Designing a minibinder against a nucleoside 2-deoxyribosyltransferase

A phenylalanine sits on a helix at the heart of this site, with another helix and a hydrophobic loop nearby. The target is a nucleoside 2-deoxyribosyltransferase from Candidatus Beckwithbacteria, and the binder is a helical protein of 67 residues. All structures and binding effects here are computed estimates that only experiments could confirm.

Target sequence: MKIHFMADLQGDQENYKRIINCIRKLGHTVITEHAAVRKYEDVKKETLEETQVYVKKMQNWLQQADIVVVETTTAGISIGFEIALALQYGKQVITIYKPNLENKAYVICGVDIERLQVVTYNDDNLEASLRLALGYAQEQVKTRFTMILSPDINAYLNQISRRGSNRSEYIRHLIRQDMKKKRQK

Starting binder: SSEYLASLTALEALDRAEREGDFAAVIFASQKIREKNSDDEIAEILTQILRAPSPDDAFDYLRRVAS

Predicted complex (target, then binder):
């Protein structure tokens, strides 16, 4: 799955690197890791134009991602707005945070928002927590595809069904065979 | 609860988010703002939030947008 990672730059960036590495270990592609690398001090010096360019890139990355993973231990209003954008694009969003008595992030506990998972973690259970959350999100990313069939295609697929074959599996099989033919090493 | 937050206006949700540190209220307020704005307007809103000198300034900006 293609993962967009988000987090507050003022948080624990070494911990963000551990999270990103764990996501990759679990077999996913992290398409954005800038939250673990960009320095808050440098971002504060950015011009208006540089910020506008970044925002356009971020919107594009949100559209490309299958799943968005957000570390919210120190999240503020901008991260909340970005989560809302990801949800509006129909993305599966996983928020993960470390419990803290003074941390605003844990206030989202008990919220039931469609496509949003709220997960606590610690250093000992990070991989287990991500495996469960990403596994669930991956099952939800499976999309329903609807198409209008021409009469000839519809008649052929009905013939396949009358022979006891599953039409959806037949179509998936054809697409998988074409994918194998076009793959490169 | 998420049902209660969904019943709030964007301004009411922003006030709750600031007063109580309610991060879920930030998400709900942002969704309501998103629904009323084009992609270009959302890009401008996010640009202003990211450039705000403080969280209070970001909230004040969002209140103006939500009005």
């Amino acid at each position: 799955m293609k993962i967009h990672f988000m987090a507050d730059l003022q948080g624990d960036q070494e911990n963000y690197k551990r999270i990103i590495n764990c996501i990759r270990k679990l077999g996913h592609t992290v398409i954005t890791e800038h939250a673990a690398v960009r320095k808050y001090e440098d971002v504060k010096k950015e011009t208006l134009e540089e910020t506008q360019v970044y925002v356009k890139k971020m919107q594009n990355w949100l559209q490309q991602a299958d799943i968005v993973v957000v570390e919210t231990t120190t999240a503020g209003i901008s991260i909340g707005f970005e989560i809302a954008l990801a949800l509006q694009y129909g993305k599966q969003v996983i928020t993960i945070y470390k419990p803290n008595l003074e941390n605003k992030a844990y206030v989202i506990c008990g919220v039931d928002i469609e496509r949003l998972q709220v997960v606590t973690y610690n250093d000992d259970n990070l991989e287990a927590s991500l495996r469960l959350a990403l596994g669930y999100a991956q099952e939800q990313v499976k999309t329903r595809f609807t198409m209008i069939l021409s009469p000839d295609i519809n008649a052929y697929l009905n013939q396949i069904s009358r022979r006891g074959s599953n039409r959806s599996e037949y179509i998936r099989h054809l697409i998988r065979q074409d994918m194998k033919k076009k793959r490169q090493k | 609860s998420s049902e209660y937050l969904a019943s709030l206006t964007a301004l009411e949700a922003l006030d709750r988010a600031e007063r109580e540190g309610d991060f879920a209220a930030v998400i709900f307020a942002s969704q309501k703002i998103r629904e009323k704005n084009s992609d270009d307007e959302i890009a401008e809103i996010l640009t202003q939030i990211l450039r705000a000198p403080s969280p209070d300034d970001a909230f004040d900006y969002l209140r103006r947008v939500a009005s």

Each candidate makes replacements in the template, the best binder so far, and is compared with it.

Q: Binder T47, in helix 4, rests on target T51. Is T47Y predicted to improve on the template?

A: No, it is a large step backward. The candidate has no reliable docked position. A tyrosine ring may be too bulky this close to the target helix.

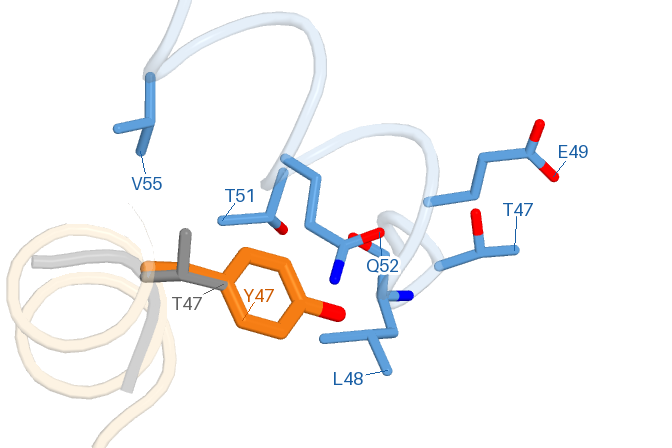
T47Y overlaid on the template's pose near target T51 and V55, with the old side chain gray, the new one orange and target residues blue. Dashes in these pictures mark polar contacts in a single prediction; only those that persist from model to model count as bonds in the text.

Q: Binder I27 touches target I83, while I42, I45 and I49 gather around target F81, with I49 also reaching S78. Should I27G, I42F, I45E and I49R give the target a stronger partner?

A: No, a far weaker one is predicted, with its placement uncertain. Removing a side chain and putting charges beside an aromatic ring probably spoils hydrophobic packing, though no single replacement can be blamed.

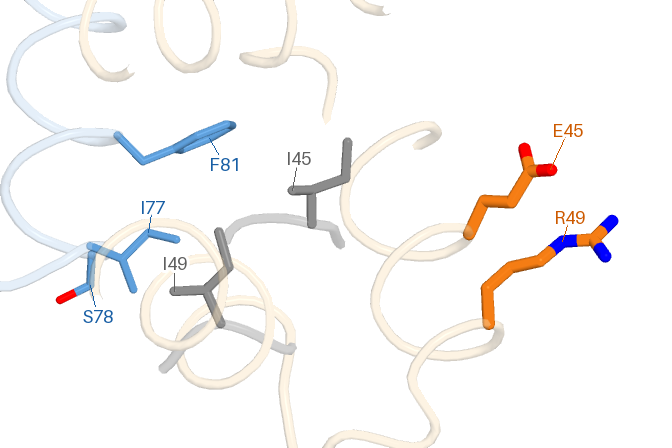
I49R and I45E overlaid on the template's pose near target I77, S78 and F81.

Q: Binder L46 nestles among target V55, M58, F81 and E82, and I49 meets S78 and F81. Binder I33 grazes target F81, and A43 grazes V55, K56 and Q59. Is the candidate with I33L, A43Q, L46N and I49L predicted to bind more strongly?

A: No, it appears to bind far more weakly, and no trustworthy complex emerges. A polar asparagine in the largely greasy pocket is a plausible cause, but it is not tested separately.

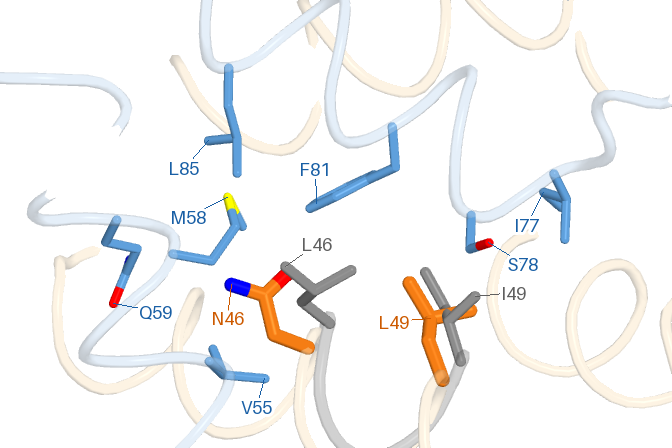
L46N and I49L overlaid on the template's pose near target V55, M58, S78 and F81.

Q: Binder I49 lies against target S78 and F81. Is I49Y alone a favourable replacement?

A: No, it is predicted to be strongly unfavourable, leaving the docking unresolved. The space beside the target helix seems to fit isoleucine better than a long, rigid ring.

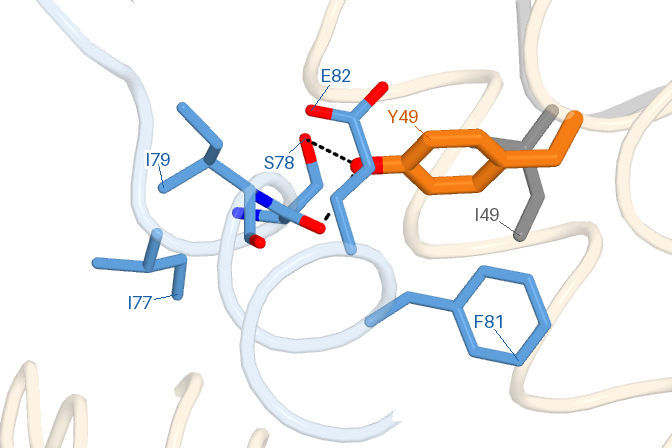
I49Y near target S78, F81 and E82.

Q: Binder I27 contacts target I83. At the margins, binder G21 brushes target K104 and V107, D39 brushes Q59, and A43 brushes V55, K56 and Q59. What do G21V, I27E, D39H and A43L do to binding?

A: Predicted binding is greatly reduced, with no dependable arrangement of the chains. Glutamate may suit the hydrophobic patch poorly, and valine may strain the loop that held glycine. Their effects cannot be separated.

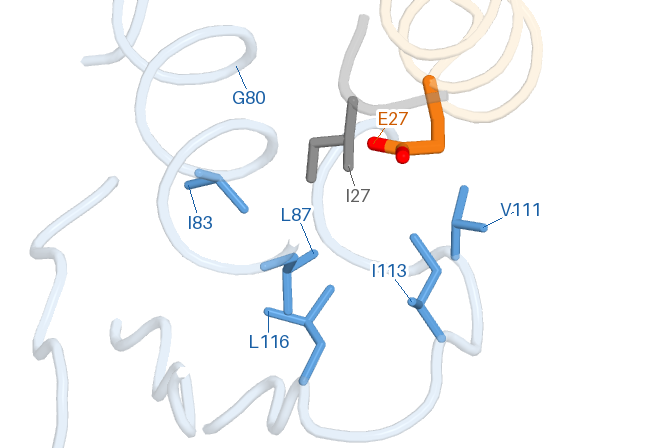
I27E near target I83, L87, V111 and I113.

Q: In binder helix 4, I42 touches target F81, T47 touches T51, I49 touches S78 and F81, and L50 touches T51 and Y54. Are I42Q, T47V, I49L and L50V an improvement?

A: No, the prediction is much worse, and the binder's position is in doubt. Even mild changes in length and branching may add up to a poor fit, and glutamine also brings polarity toward target F81.

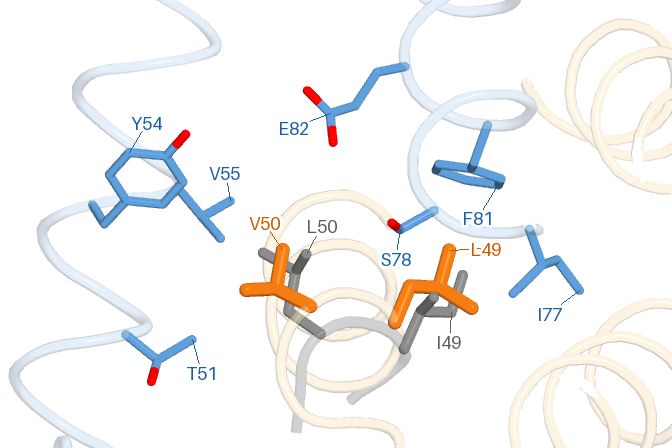
L50V and I49L overlaid on the template's pose near target T51, Y54, S78 and F81.

Q: Binder Q31 meets target A84, L50 meets T51 and Y54, and F59 and L62 in helix 5 share target I77. Would Q31H, L50M, F59W and L62F make a stronger partner?

A: No, a weaker one is expected, and its docking is unreliable. Enlarging both side chains at target I77 could crowd it, although the other replacements may matter too.

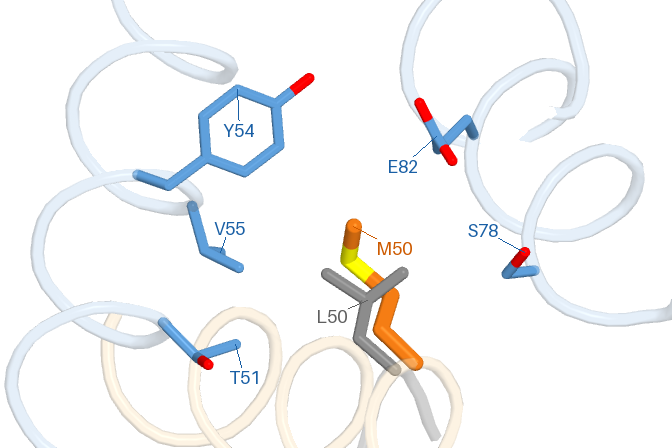
L50M near target T51, Y54 and V55.

Q: Binder R51 hydrogen-bonds to target T51 and the backbone of target E46 and T47, and leans on L48. Binder L50 covers target T51 and Y54, I27 meets I83, and D22 skims V107. Is the candidate with D22I, I27E, L50E and R51Y predicted to bind more strongly?

A: No, it appears weaker, without a settled binding position. Tyrosine is unlikely to reproduce arginine's hydrogen bonds, and the glutamates put charge where hydrophobic packing was. Any of these could contribute.

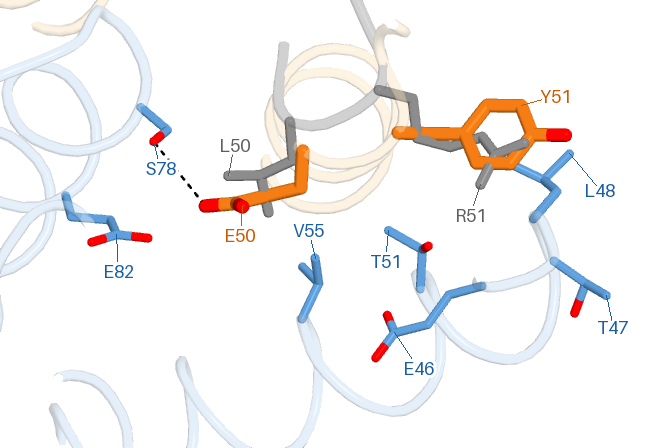
R51Y and L50E near target E46, T47, L48 and T51.

Q: Binder I45 sits against target F81. Is shortening it with I45V favourable?

A: No, it is predicted to be unfavourable. Valine still touches target F81, while binder A24 loses target V111. The contacts explain little, but valine may cover the ring less fully or support the helix less well.

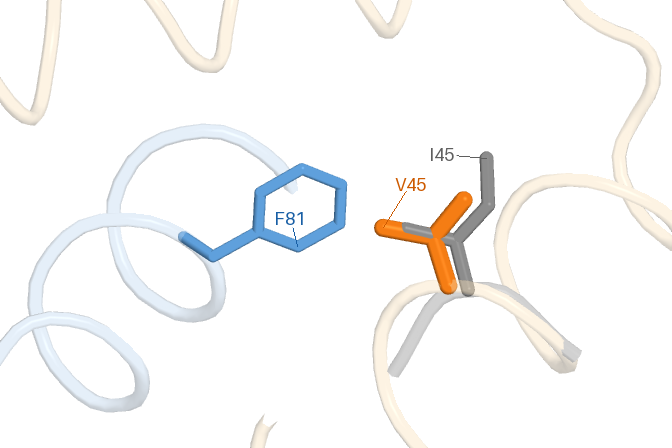
I45V beside target F81.

Q: Binder F28, in helix 3, rests on target I113. What is the binding consequence of F28G?

A: Predicted binding is essentially unaltered, so the template stays. Glycine makes no lasting contact, binder A24 loses target V111, and binder F23 gains target T72. The ring's contact with target I113 seems dispensable.

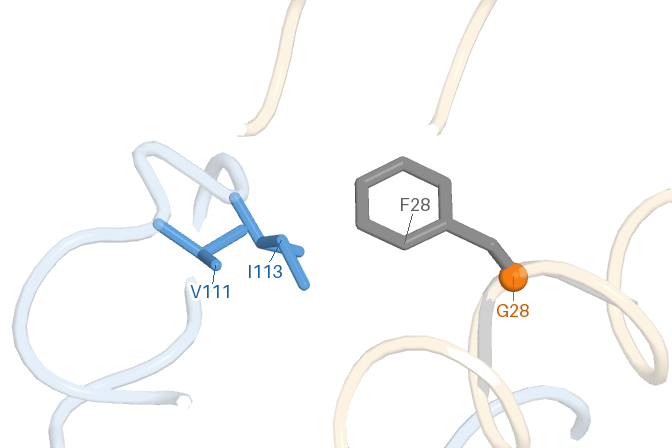
F28G near target V111 and I113.

Q: Binder A24, near the start of helix 3, touches V111 in the target loop. Is A24D an improvement?

A: Yes, a predicted improvement, and it becomes the template. Aspartate keeps the contact with target V111, adds packing on C109 and hydrogen-bonds to the backbone of C109 and G110. Loops can expose backbone NH groups, which probably explains why a short carboxylate suits this otherwise greasy stretch.

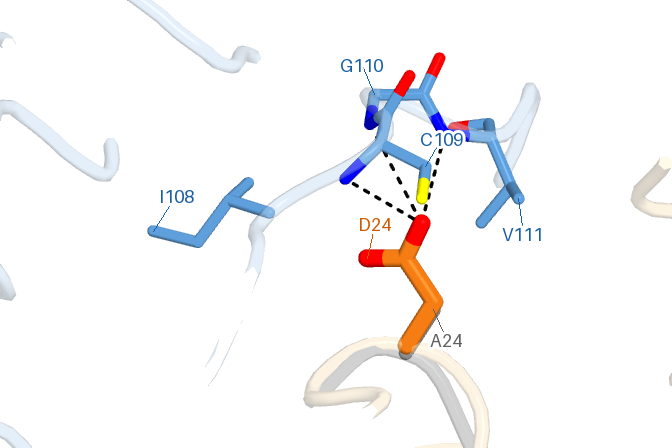
A24D beside target C109, G110 and V111.

Q: Binder R34 hydrogen-bonds to target Q88, and A43 grazes V55, K56 and Q59. Binder L46 lies among target V55, M58, F81 and E82, and binder T47 touches target T51. Do R34I, A43D, L46Y and T47I give a stronger partner?

A: Yes, a much stronger one is predicted, and all are carried into the new template. Binder I34 packs against target F81, A84, L85 and Q88. Binder Y46 keeps leucine's contacts, reaches target L85 and hydrogen-bonds to E82. Binder I47 spans target T51 and V55, while binder D43 touches V55 and hydrogen-bonds to Q59.

Fuller hydrophobic coverage with well-placed polar groups probably outweighs the losses, which include binder D40's salt bridge to target K56 and binder I42's packing on target F81 and L85. The credit belongs to the set as a whole.

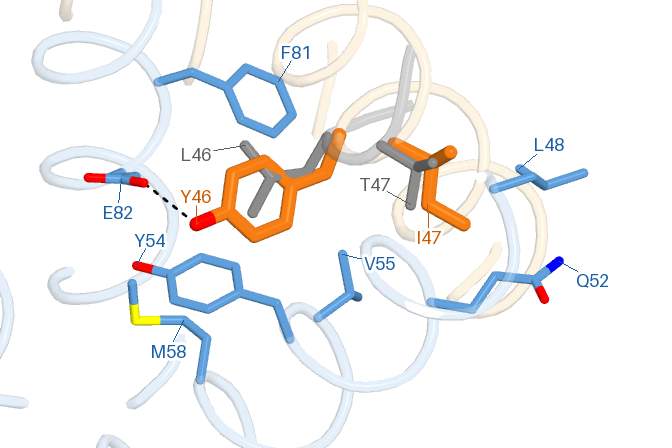
L46Y and T47I near target V55, M58, F81 and E82.

Q: Binder A17, in helix 2, only just reaches target Y106. Is A17M predicted to bind more strongly?

A: No, it appears weaker. Methionine finds no stable target contact, although binder D43 gains a salt bridge to target K56. These contacts do not account for the decline.

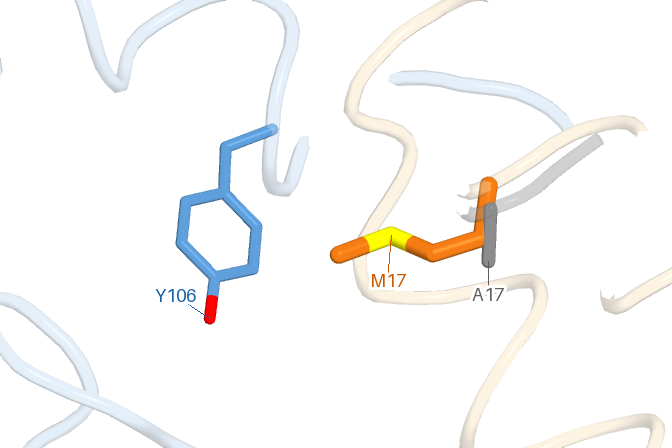
A17M near target Y106.

Q: Binder F23 is surrounded by target A75, G76, I79, G80, I83, Y106 and I108, with a backbone hydrogen bond to V107. Binder Y46 fills its pocket and bonds to target E82, while binder S1 and A17 skim target V111 and Y106. Are S1A, A17P, F23M and Y46F favourable?

A: No, they are predicted to be very unfavourable. Binder M23 retains only target A75 and I108, and F46 loses target L85 and the bond to E82. Neither binder A1 nor P17 holds a contact. Binder I27 and I42 gain some packing, but L62 loses target I77. The emptier pocket and missing hydroxyl are likely costs, and proline may also disturb helix 2.

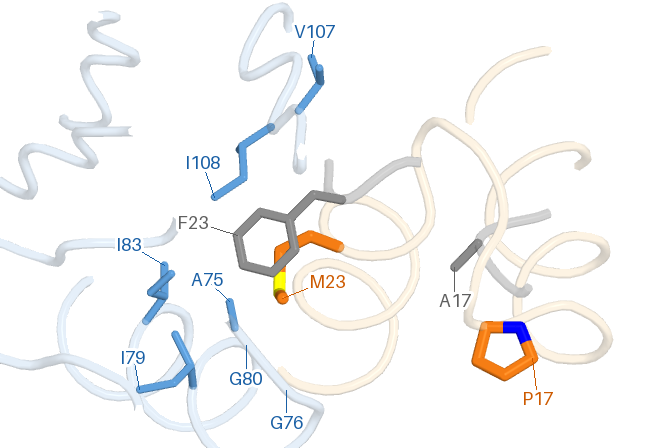
F23M and A17P, with target A75, I79, I83 and I108.

Q: Binder D24 bonds to the backbone of target C109, G110 and V111, and R51 bonds to target E46, T47 and T51. Binder I27 touches target I83, and A58 touches I77. What follows for binding from D24F, I27N, R51Q and A58L?

A: Binding is predicted to be reduced. Binder F24 gives up the hydrogen bonds and packs on target Y106, V107, I108 and V118. Binder N27 keeps target I83, adds G80 and bonds to the A84 backbone, while Q51 and L58 preserve the earlier contacts. Elsewhere, binder F23 trades target I108 for T72, D22 gains Y106, and L62 loses I77. Losing aspartate is a reasonable suspect given its earlier benefit, but this candidate does not isolate it.

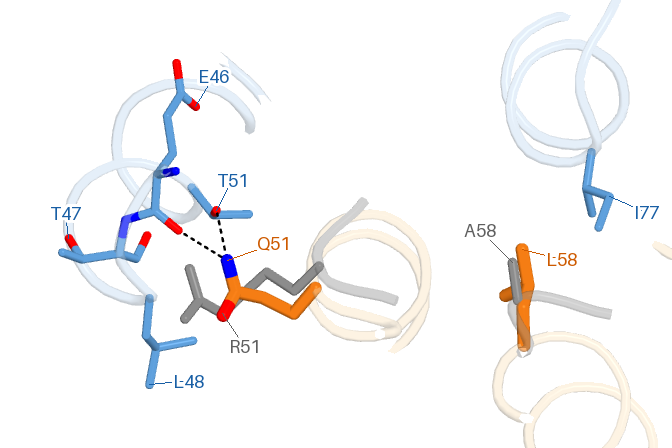
R51Q and A58L near target E46, T47, T51 and I77.

Q: Binder F59 rests on target I77. Is F59Y an improvement over the template?

A: No, it is predicted to be on par, and is not kept. Tyrosine touches target I77 too, and binder I42 regains target F81. The ring seems to do the work, with the hydroxyl finding no target partner.

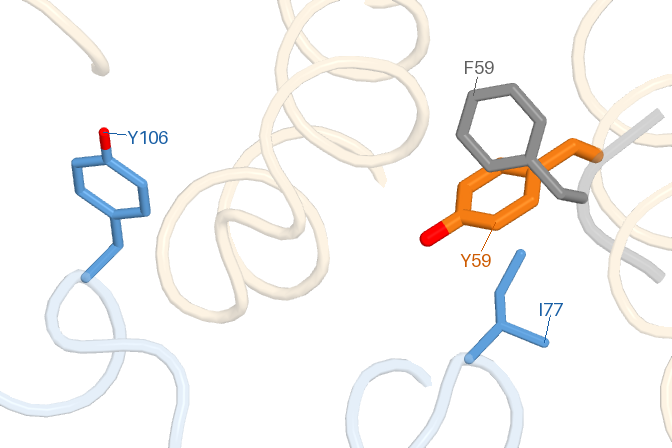
F59Y near target I77 and Y106.

The best design overall carries A24D, R34I, A43D, L46Y and T47I. It is predicted to bind far better than the starting binder, with a confidently modelled interface.

Final binder: SSEYLASLTALEALDRAEREGDFDAVIFASQKIIEKNSDDEIDEIYIQILRAPSPDDAFDYLRRVAS

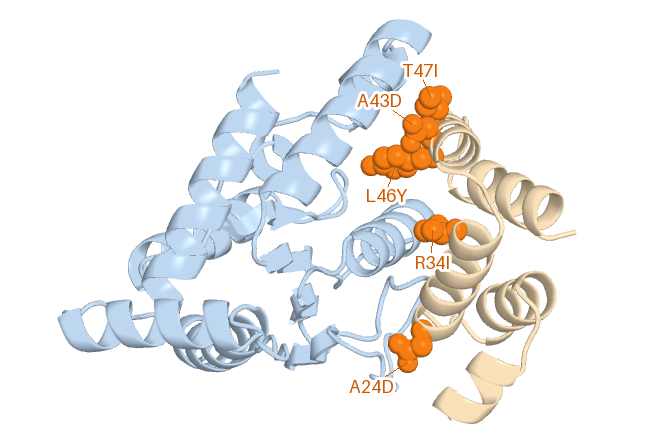
The final complex, with the target pale blue, the binder pale orange and side chains that differ from the start as orange spheres.

The predictions favour a close hydrophobic fit around target F81, supplied by binder I34, I45, Y46 and I49. Binder F23 fills the pocket by target I79 and I108, I47 and L50 cover the helix bearing target T51, and either phenylalanine or tyrosine serves at binder position 59 against target I77.

They also favour polar groups that have definite partners: binder D24 at the target loop backbone, Y46 at target E82, D43 at target Q59, and R51 around target E46, T47 and T51. Of these, only D24 is tested alone.

The predictions argue against tyrosine at binder positions 47 and 49, valine at 45 and methionine at 17. More tentatively, because the replacements come in groups, they discourage charges at binder positions 27, 45, 49 and 50, and giving up the ring at 23.